Tuning a nanobody against a bacterial acylphosphatase

The target is an acylphosphatase from Planctomycetota, a small enzyme that hydrolyzes acyl phosphates. The site spans a helical surface rich in acidic residues and the neighboring strands, which carry both positive and negative charges.

The target sequence: MADTAKKIIYKGRVQGVGFRYTASRIADRYELKGYVKNLPDGSVEIFAQGHPDDIQDFIADLQETFAAHIRDREMHKQEPSGRYQGFGIAF

The binder is a nanobody (VHH), starting from: QLQLVESGGGLVQAGGSMRLSCAASRNTAGFEMGWHRQAPGKQRELVAKILMGDTAYADSVKGRFTISRDNTKNTVYLQMNSLKVEDTAVYYCAAYDSVGDETYWGQGTQVTVSS

In silico complex, binder last:
Amino acid sequence: MADTAKKIIYKGRVQGVGFRYTASRIADRYELKGYVKNLPDGSVEIFAQGHPDDIQDFIADLQETFAAHIRDREMHKQEPSGRYQGFGIAF
Amino acid sequence: QLQLVESGGGLVQAGGSMRLSCAASRNTAGFEMGWHRQAPGKQRELVAKILMGDTAYADSVKGRFTISRDNTKNTVYLQMNSLKVEDTAVYYCAAYDSVGDETYWGQGTQVTVSS
């Protein structure tokens, strides 16, 4: 199956709590490509690219880890990109 | 693939309570989950949905029904209180996969409310 790409915005107490580091470790485990970065409004943006099932498992693991911190999620379609060889923290 | 299996349906008197369960074959913490129902001769309608901690309900069940989830068991619940005869329907569990753009459905469980 061809890769899917999603942009996910997490809102809540999600900056300064190890969220980006944890997201990058989980994404590596599922071999996802993309990035995680803090946004100026206090939210966190994730671009995740890979098999749809792997993206869903990444989402589940991340949301379970930070269940007490996350209050809202936005999900947006994105085109897959060849720019990313791995998953990293962006600034 | 995701499989959903509902349980807990049956016969109950009006004014009574019942809890439905929906067991999922894999971790659904990232999915929006919901309950729908279909009465005889009617179209399937949304009853309740939950994404993380945020819930929404059909007007006809607000204050009487509560959706909840236990991610450690991959299970979603519908607590139904103050049941009315018009709540009689087959109740279906749904998982809305916004990553794969699909909806997965259970086979349904019958709820019959007698007067």

Numbering is sequential along each chain and follows no antibody scheme. All structures and outcomes here are computed, and none has been measured.

At the start, the binder's CDR1 loop lies along the target helix from D53 to E64. CDR2 meets the target around I70 to R73, and CDR3 reaches from the start of that helix to target K6. Each round mutates the parent sequence, meaning the best binder so far.

What does N27D/G30V/D54Q do to the starting nanobody?

Prediction: Computed binding goes down sharply. In the parent, binder N27 hydrogen-bonds to target E64, the backbone of binder G30 bonds to target R73, and binder D54 sits near the like-charged target D72. The variant cannot be placed reliably. An aspartate at 27 may be repelled by the acidic helix, but the three effects cannot be separated.

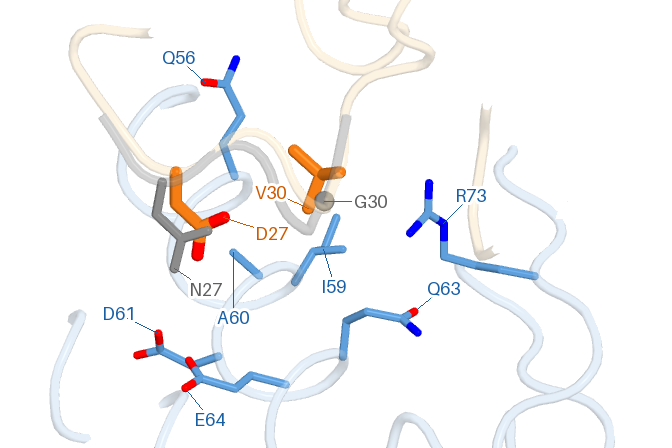
G30V and N27D near target Q56, E64 and R73, with old side chains gray, new ones orange and target residues blue. Throughout, dashed lines are the polar contacts of just the one model drawn; the text goes by what most predictions agree on, which may be fewer bonds.

How does F31L/D101S fare?

Prediction: The pair is predicted to destabilize the complex severely. Binder F31 normally rests against target Q56, while binder D101 only grazes target K6. No dependable binding arrangement emerges after the change, perhaps because leucine cannot fill the space of the aromatic ring.

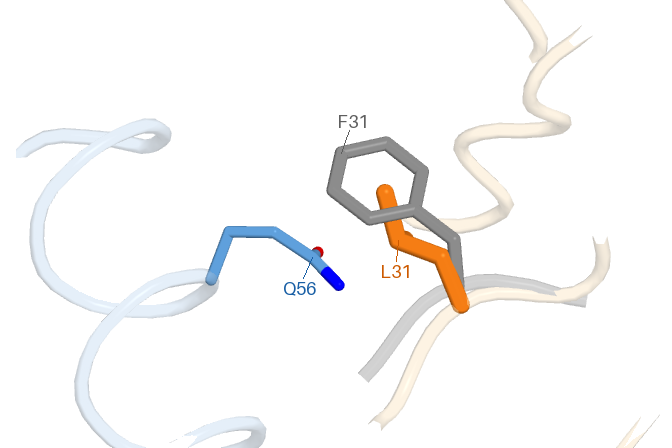
F31L beside target Q56.

What about M52L/D54N, both in CDR2?

Prediction: Predicted binding is stronger, and this variant becomes the parent sequence. Leucine 52 covers the same target residues as methionine did: Q63, I70, D72 and R73. Asparagine 54 removes a negative charge near target D72 and hydrogen-bonds to the backbone of target R71. Trading repulsion for a bond is a plausible source of the gain, although leucine may contribute. Elsewhere, binder R26 loses its salt bridge to target D53.

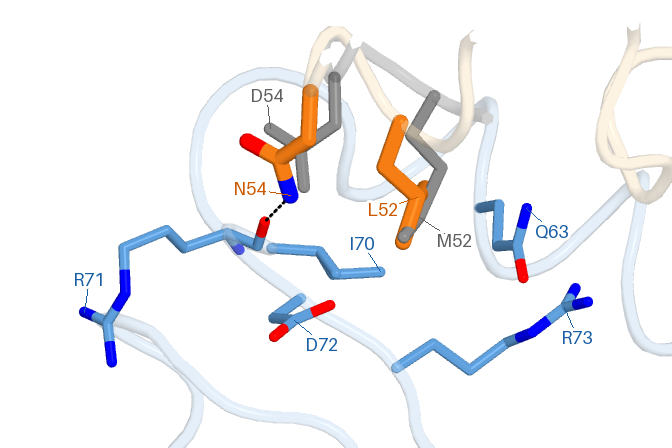
M52L and D54N with target Q63, I70, R71, D72 and R73.

Where does F31S/S98G/V99I take the design?

Prediction: The modelled interface deteriorates badly. In the parent, binder F31 meets target Q56, binder S98 hydrogen-bonds to target K6 and R73, and binder V99 nestles against target P52 and I55. The variant's position is uncertain. Losing the ring, loosening CDR3 with glycine and enlarging the valine could each play a part.

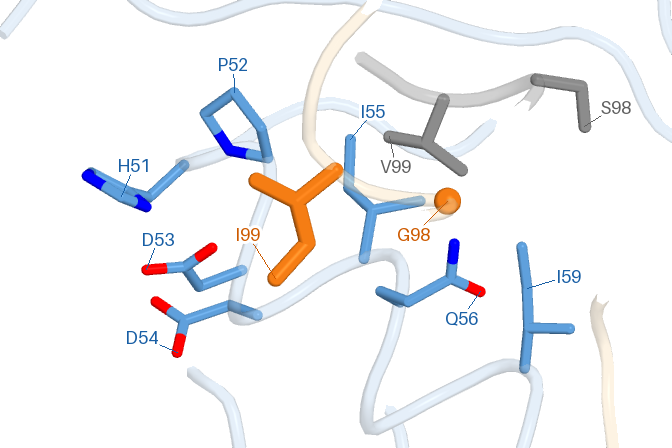
V99I and S98G, overlaid on the parent's pose, near target P52, I55 and Q56.

What happens with S98K/V99A?

Prediction: This combination is computed to be highly unfavorable. There is no trustworthy pose to inspect, but lysine would put a positive charge where serine bonded to the target's positive K6 and R73. Alanine would also offer target P52 and I55 less nonpolar surface than valine.

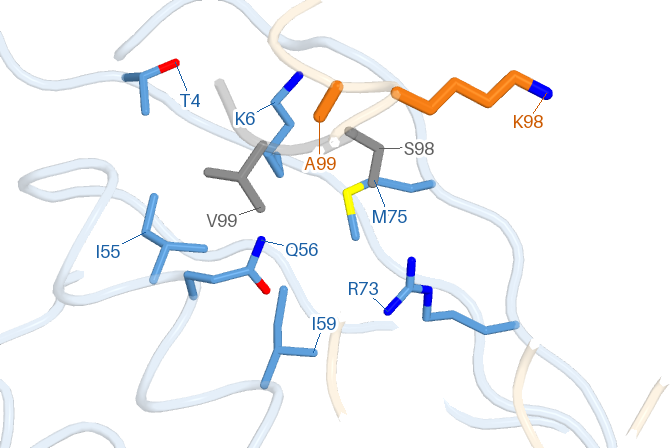
V99A and S98K, overlaid on the parent's pose, near target K6, I55, R73 and M75.

How does the complex respond to L52K/D97S/D101W?

Prediction: Predicted binding is far weaker. The mutations put a charge in place of the well-packed binder L52 and remove two binder aspartates: D97, which hydrogen-bonds to target Q56, and D101, which in this parent forms salt bridges with target K6 and K77. With no convincing placement for the variant, the costliest change is unknown.

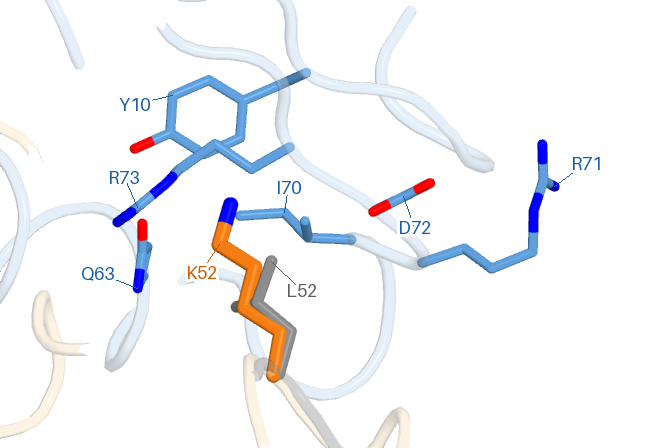
L52K, overlaid on the parent's pose, among target Q63, I70, D72 and R73.

What is the effect of F31L/L51I?

Prediction: Computed binding drops steeply. Beforehand, binder F31 leans on target Q56 and binder L51 just brushes target R73; afterward, the docking is unreliable. Every variant so far that removes the ring at 31 has fared badly, suggesting that it matters, though it has never been changed alone.

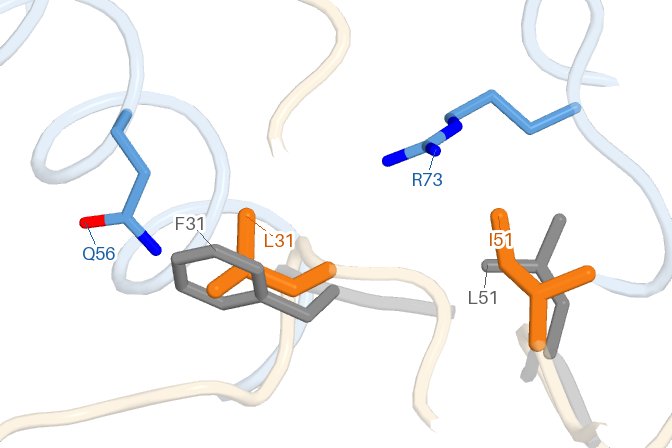
F31L and L51I with target Q56 and R73.

What comes of L52I/S98T?

Prediction: Predicted binding is essentially unchanged, so the parent sequence stays. Isoleucine keeps leucine's contacts with target I70, D72 and R73 but misses Q63. Threonine keeps the backbone bond to target K6 and loses the bond to R73, while binder N54 gains one to target D72. These small shifts appear to balance out.

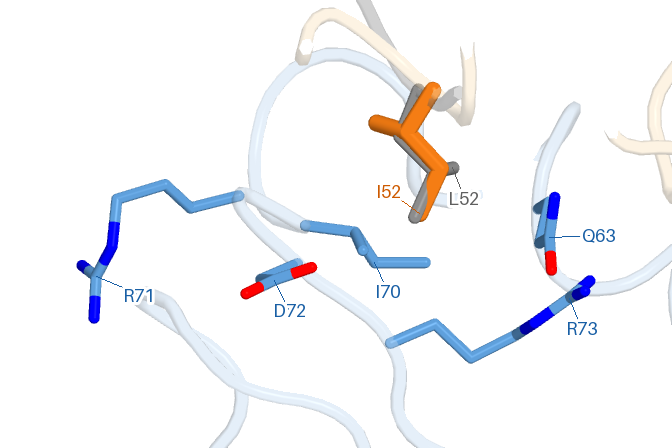
L52I among target Q63, I70, D72 and R73.

How does N27K/T28I/S98D compare with the parent?

Prediction: The trio is predicted to stabilize the complex and is carried forward. Lysine 27 gives up asparagine's bond to target E64 for a salt bridge with target D61, a hydrogen bond to Y30 and packing against A60. Aspartate 98 keeps the backbone bond to target K6, turns the hydrogen bond with target R73 into a salt bridge and touches M75. Binder R26 also regains its bridge to target D53, while position 28 makes no lasting contact in either form. Both new charges complement their surroundings, which probably explains the gain.

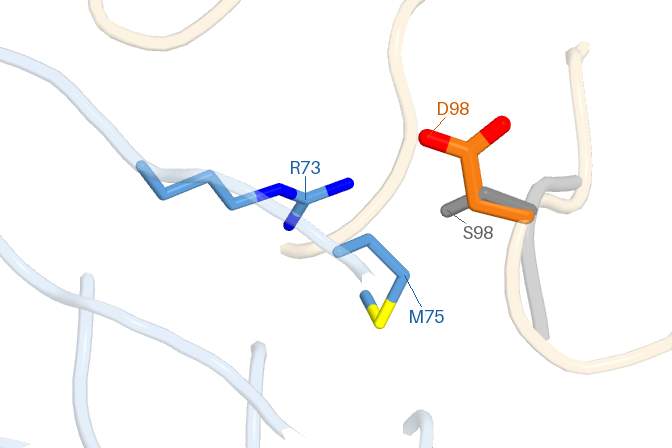
S98D beside target R73 and M75.

What follows from K27N/L52H?

Prediction: Modelled binding is much weaker. Asparagine cannot make the lysine's salt bridge with target D61, and a polar histidine ring may fit poorly where leucine lay against target Q63, I70, D72 and R73. Both explanations rest on the parent, since the variant has no well-defined pose.

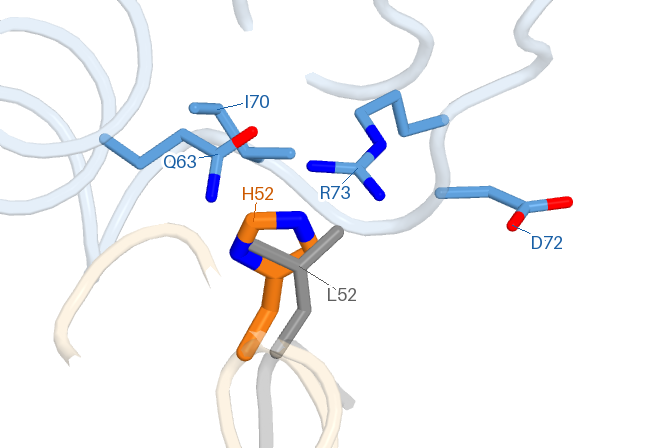
L52H with target Q63, I70, D72 and R73.

And K27N/L51F/G100T?

Prediction: Computed binding goes down. Position 27 keeps its contact with target A60 but loses Y30 and D61. Binder F51 now presses on target R73, binder T100 reaches target P52, and binder V99 gains a backbone bond to target K6. However, binder D98 and D101 lose their bonds to that lysine, and binder N54 loses its bond to target R71. The added packing seems not to repay the lost polar interactions.

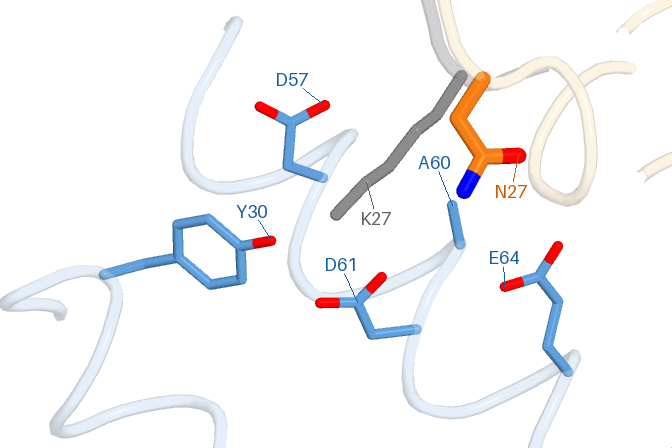
K27N near target Y30, A60, D61 and E64.

What does D98Y/D101W do in CDR3?

Prediction: The two mutations are computed to be unfavorable. Tyrosine keeps only the backbone bond to target K6, giving up R73 and M75, and tryptophan skims target K6 where aspartate formed a salt bridge. Binder V99 picks up target K6 and M75, and binder N71 meets target E64. Even so, small acids appear to suit this basic patch better than bulky rings.

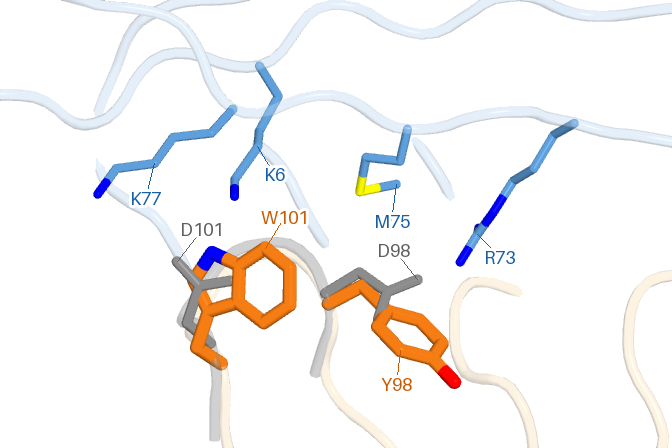
D98Y and D101W with target K6, R73, M75 and K77.

How does F31Y/D98L turn out?

Prediction: The modelled interface deteriorates. Tyrosine 31 lies against target Q56 as phenylalanine did, so suspicion falls on leucine 98, which keeps the backbone bond to target K6 but loses R73 and M75. Binder V99 takes up the contact with target M75, while binder D101 loses its salt bridge to target K6.

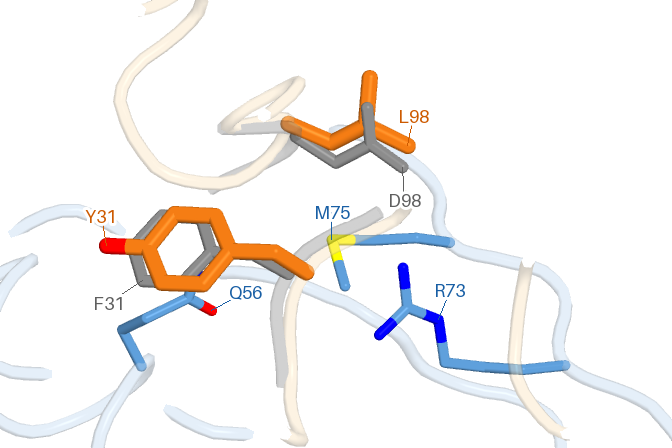
D98L and F31Y with target Q56, R73 and M75.

What changes with I28T/G100I?

Prediction: Computed binding goes up, making this the new parent sequence. Position 28 returns to threonine and still has no consistent partner. Isoleucine 100 settles against target P52, where glycine had no stable contact. Covering the nonpolar proline ring is the likeliest benefit. The gain comes even though binder D98 and D101 lose their salt bridges to target R73 and K6, respectively.

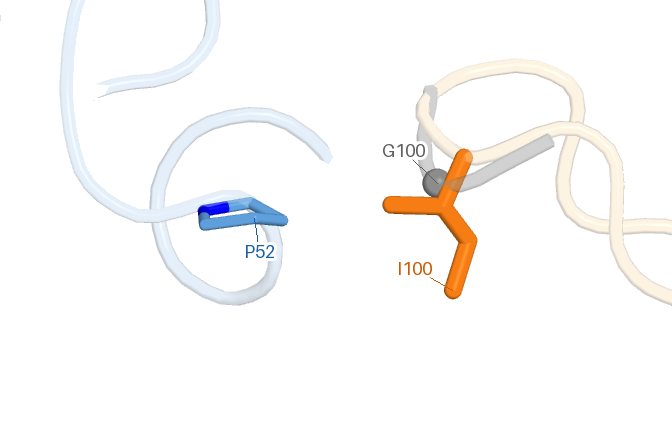
G100I beside target P52.

What does K27M/L51T bring?

Prediction: It is predicted to destabilize the complex greatly. Methionine lies along target D57, A60 and D61 but lacks lysine's salt bridge to D61 and hydrogen bond to Y30. Threonine 51 loses the packing that leucine has against target R73 in this parent. Binder D98 recovers its bridge to that arginine and binder V99 adds a backbone bond to target K6, apparently too little to compensate.

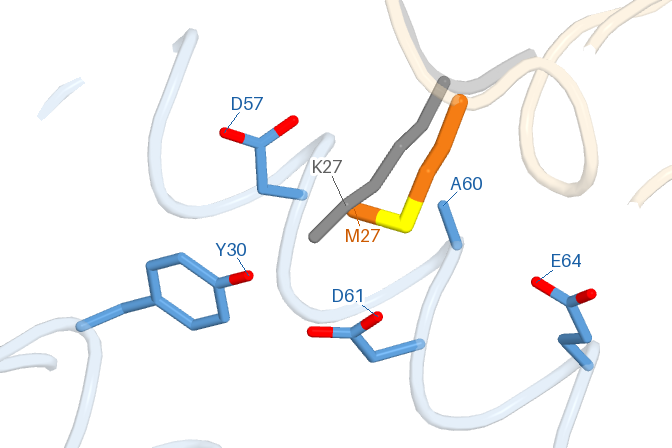
K27M near target Y30, D57, A60 and D61.

How does a round with G30R/I100V go?

Prediction: Predicted binding is weaker. Arginine 30 keeps the backbone bond to target R73 and adds contacts with target Q56, I59 and A60, while the shorter valine hardly reaches target P52. Binder K27, N54 and D98 gain polar links to target E64, D72 and R73, respectively, but binder R26 lets go of target D53 entirely. The bulk at 30 may be shifting CDR1 along the helix.

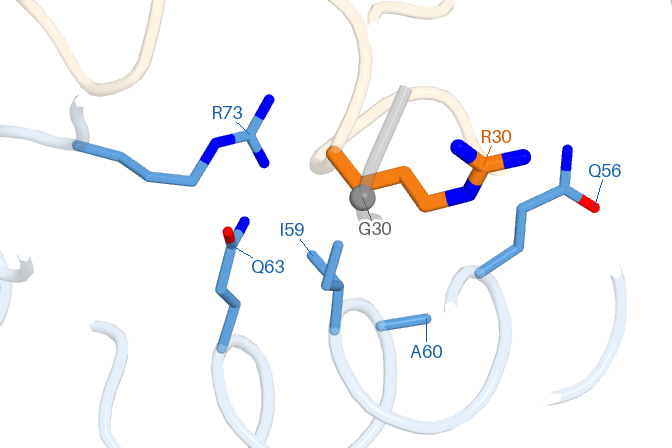
G30R among target Q56, I59, A60, Q63 and R73.

What is the result of R26K/L52H/V99Y?

Prediction: Computed binding falls a long way. The variant has no credible docked position, and all three mutations alter established contacts. Lysine may not reproduce arginine's hold on target D53 and D57, histidine again replaces the packed leucine, and tyrosine may be too large for valine's place against target P52, I55 and Q56.

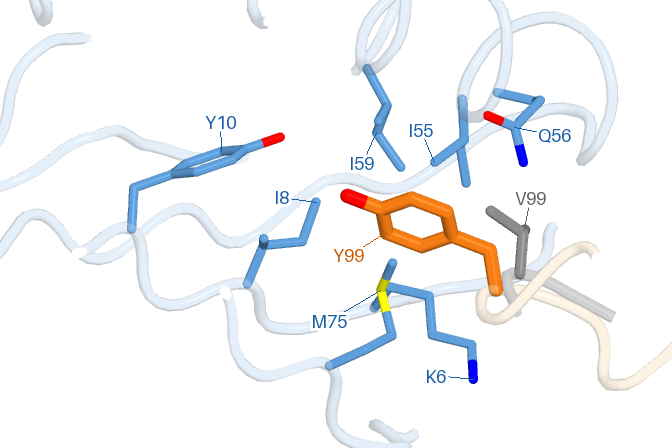
V99Y, overlaid on the parent's pose, near target K6, I55, Q56 and M75.

Where does G30A/V99L/I100T lead?

Prediction: The set is computed to be strongly unfavorable. Alanine 30 keeps the backbone bond to target R73 and adds packing on Q56, I59 and A60, and binder D98 regains its bridge to target R73. Leucine 99 holds target I55 but trades P52 and Q56 for K6, and threonine 100 also leaves target P52. Losing both contacts with the proline may be the main cost.

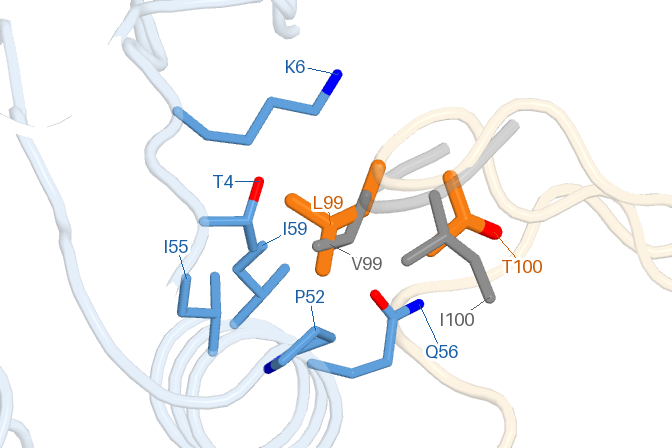
V99L and I100T near target K6, P52, I55 and Q56.

The best design overall is the parent sequence from the I28T/G100I round. It differs from the start by N27K/M52L/D54N/S98D/G100I, its predicted binding is far stronger, and its interface is modelled with confidence.

Its sequence: QLQLVESGGGLVQAGGSMRLSCAASRKTAGFEMGWHRQAPGKQRELVAKILLGNTAYADSVKGRFTISRDNTKNTVYLQMNSLKVEDTAVYYCAAYDDVIDETYWGQGTQVTVSS

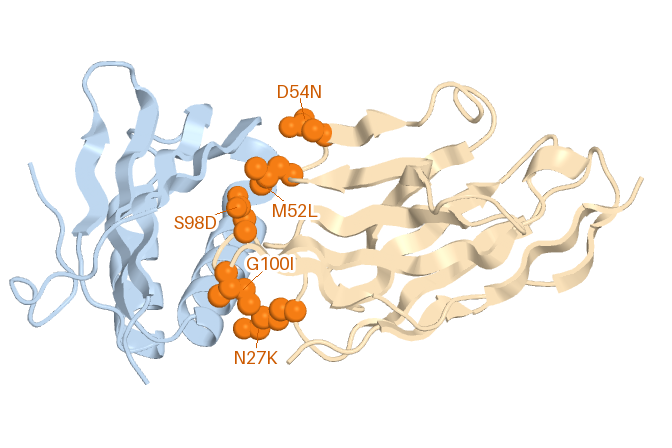
The whole final complex, with the target pale blue, the binder pale orange and side chains that differ from the start as orange spheres.

Along the target's acidic helix, the predictions favor long, positive side chains: binder R26 facing target D53 and D57, and binder K27 facing target D61 and Y30. Small binder residues A29 and G30 make backbone bonds to target Q63 and R73, while the binder's aromatic F31 and hydrogen-bonding D97 share target Q56.

In CDR2, they favor leucine at 51 against target R73, leucine or isoleucine at 52 near target I70, and a neutral asparagine at 54 bonding to the backbone of target R71. In CDR3, they favor aspartate at 98 near target K6 and M75, followed by valine at 99 and isoleucine at 100 covering target P52.

Because the mutations came in groups, the warnings are inferences. The predictions argue against placing like charges together, enlarging binder position 30, removing the ring at 31, putting lysine or histidine at 52, adding bulk at 98, resizing 99 or shrinking 100. Extra contacts are no sure sign of progress on this target, since several variants gain them while their computed binding goes down.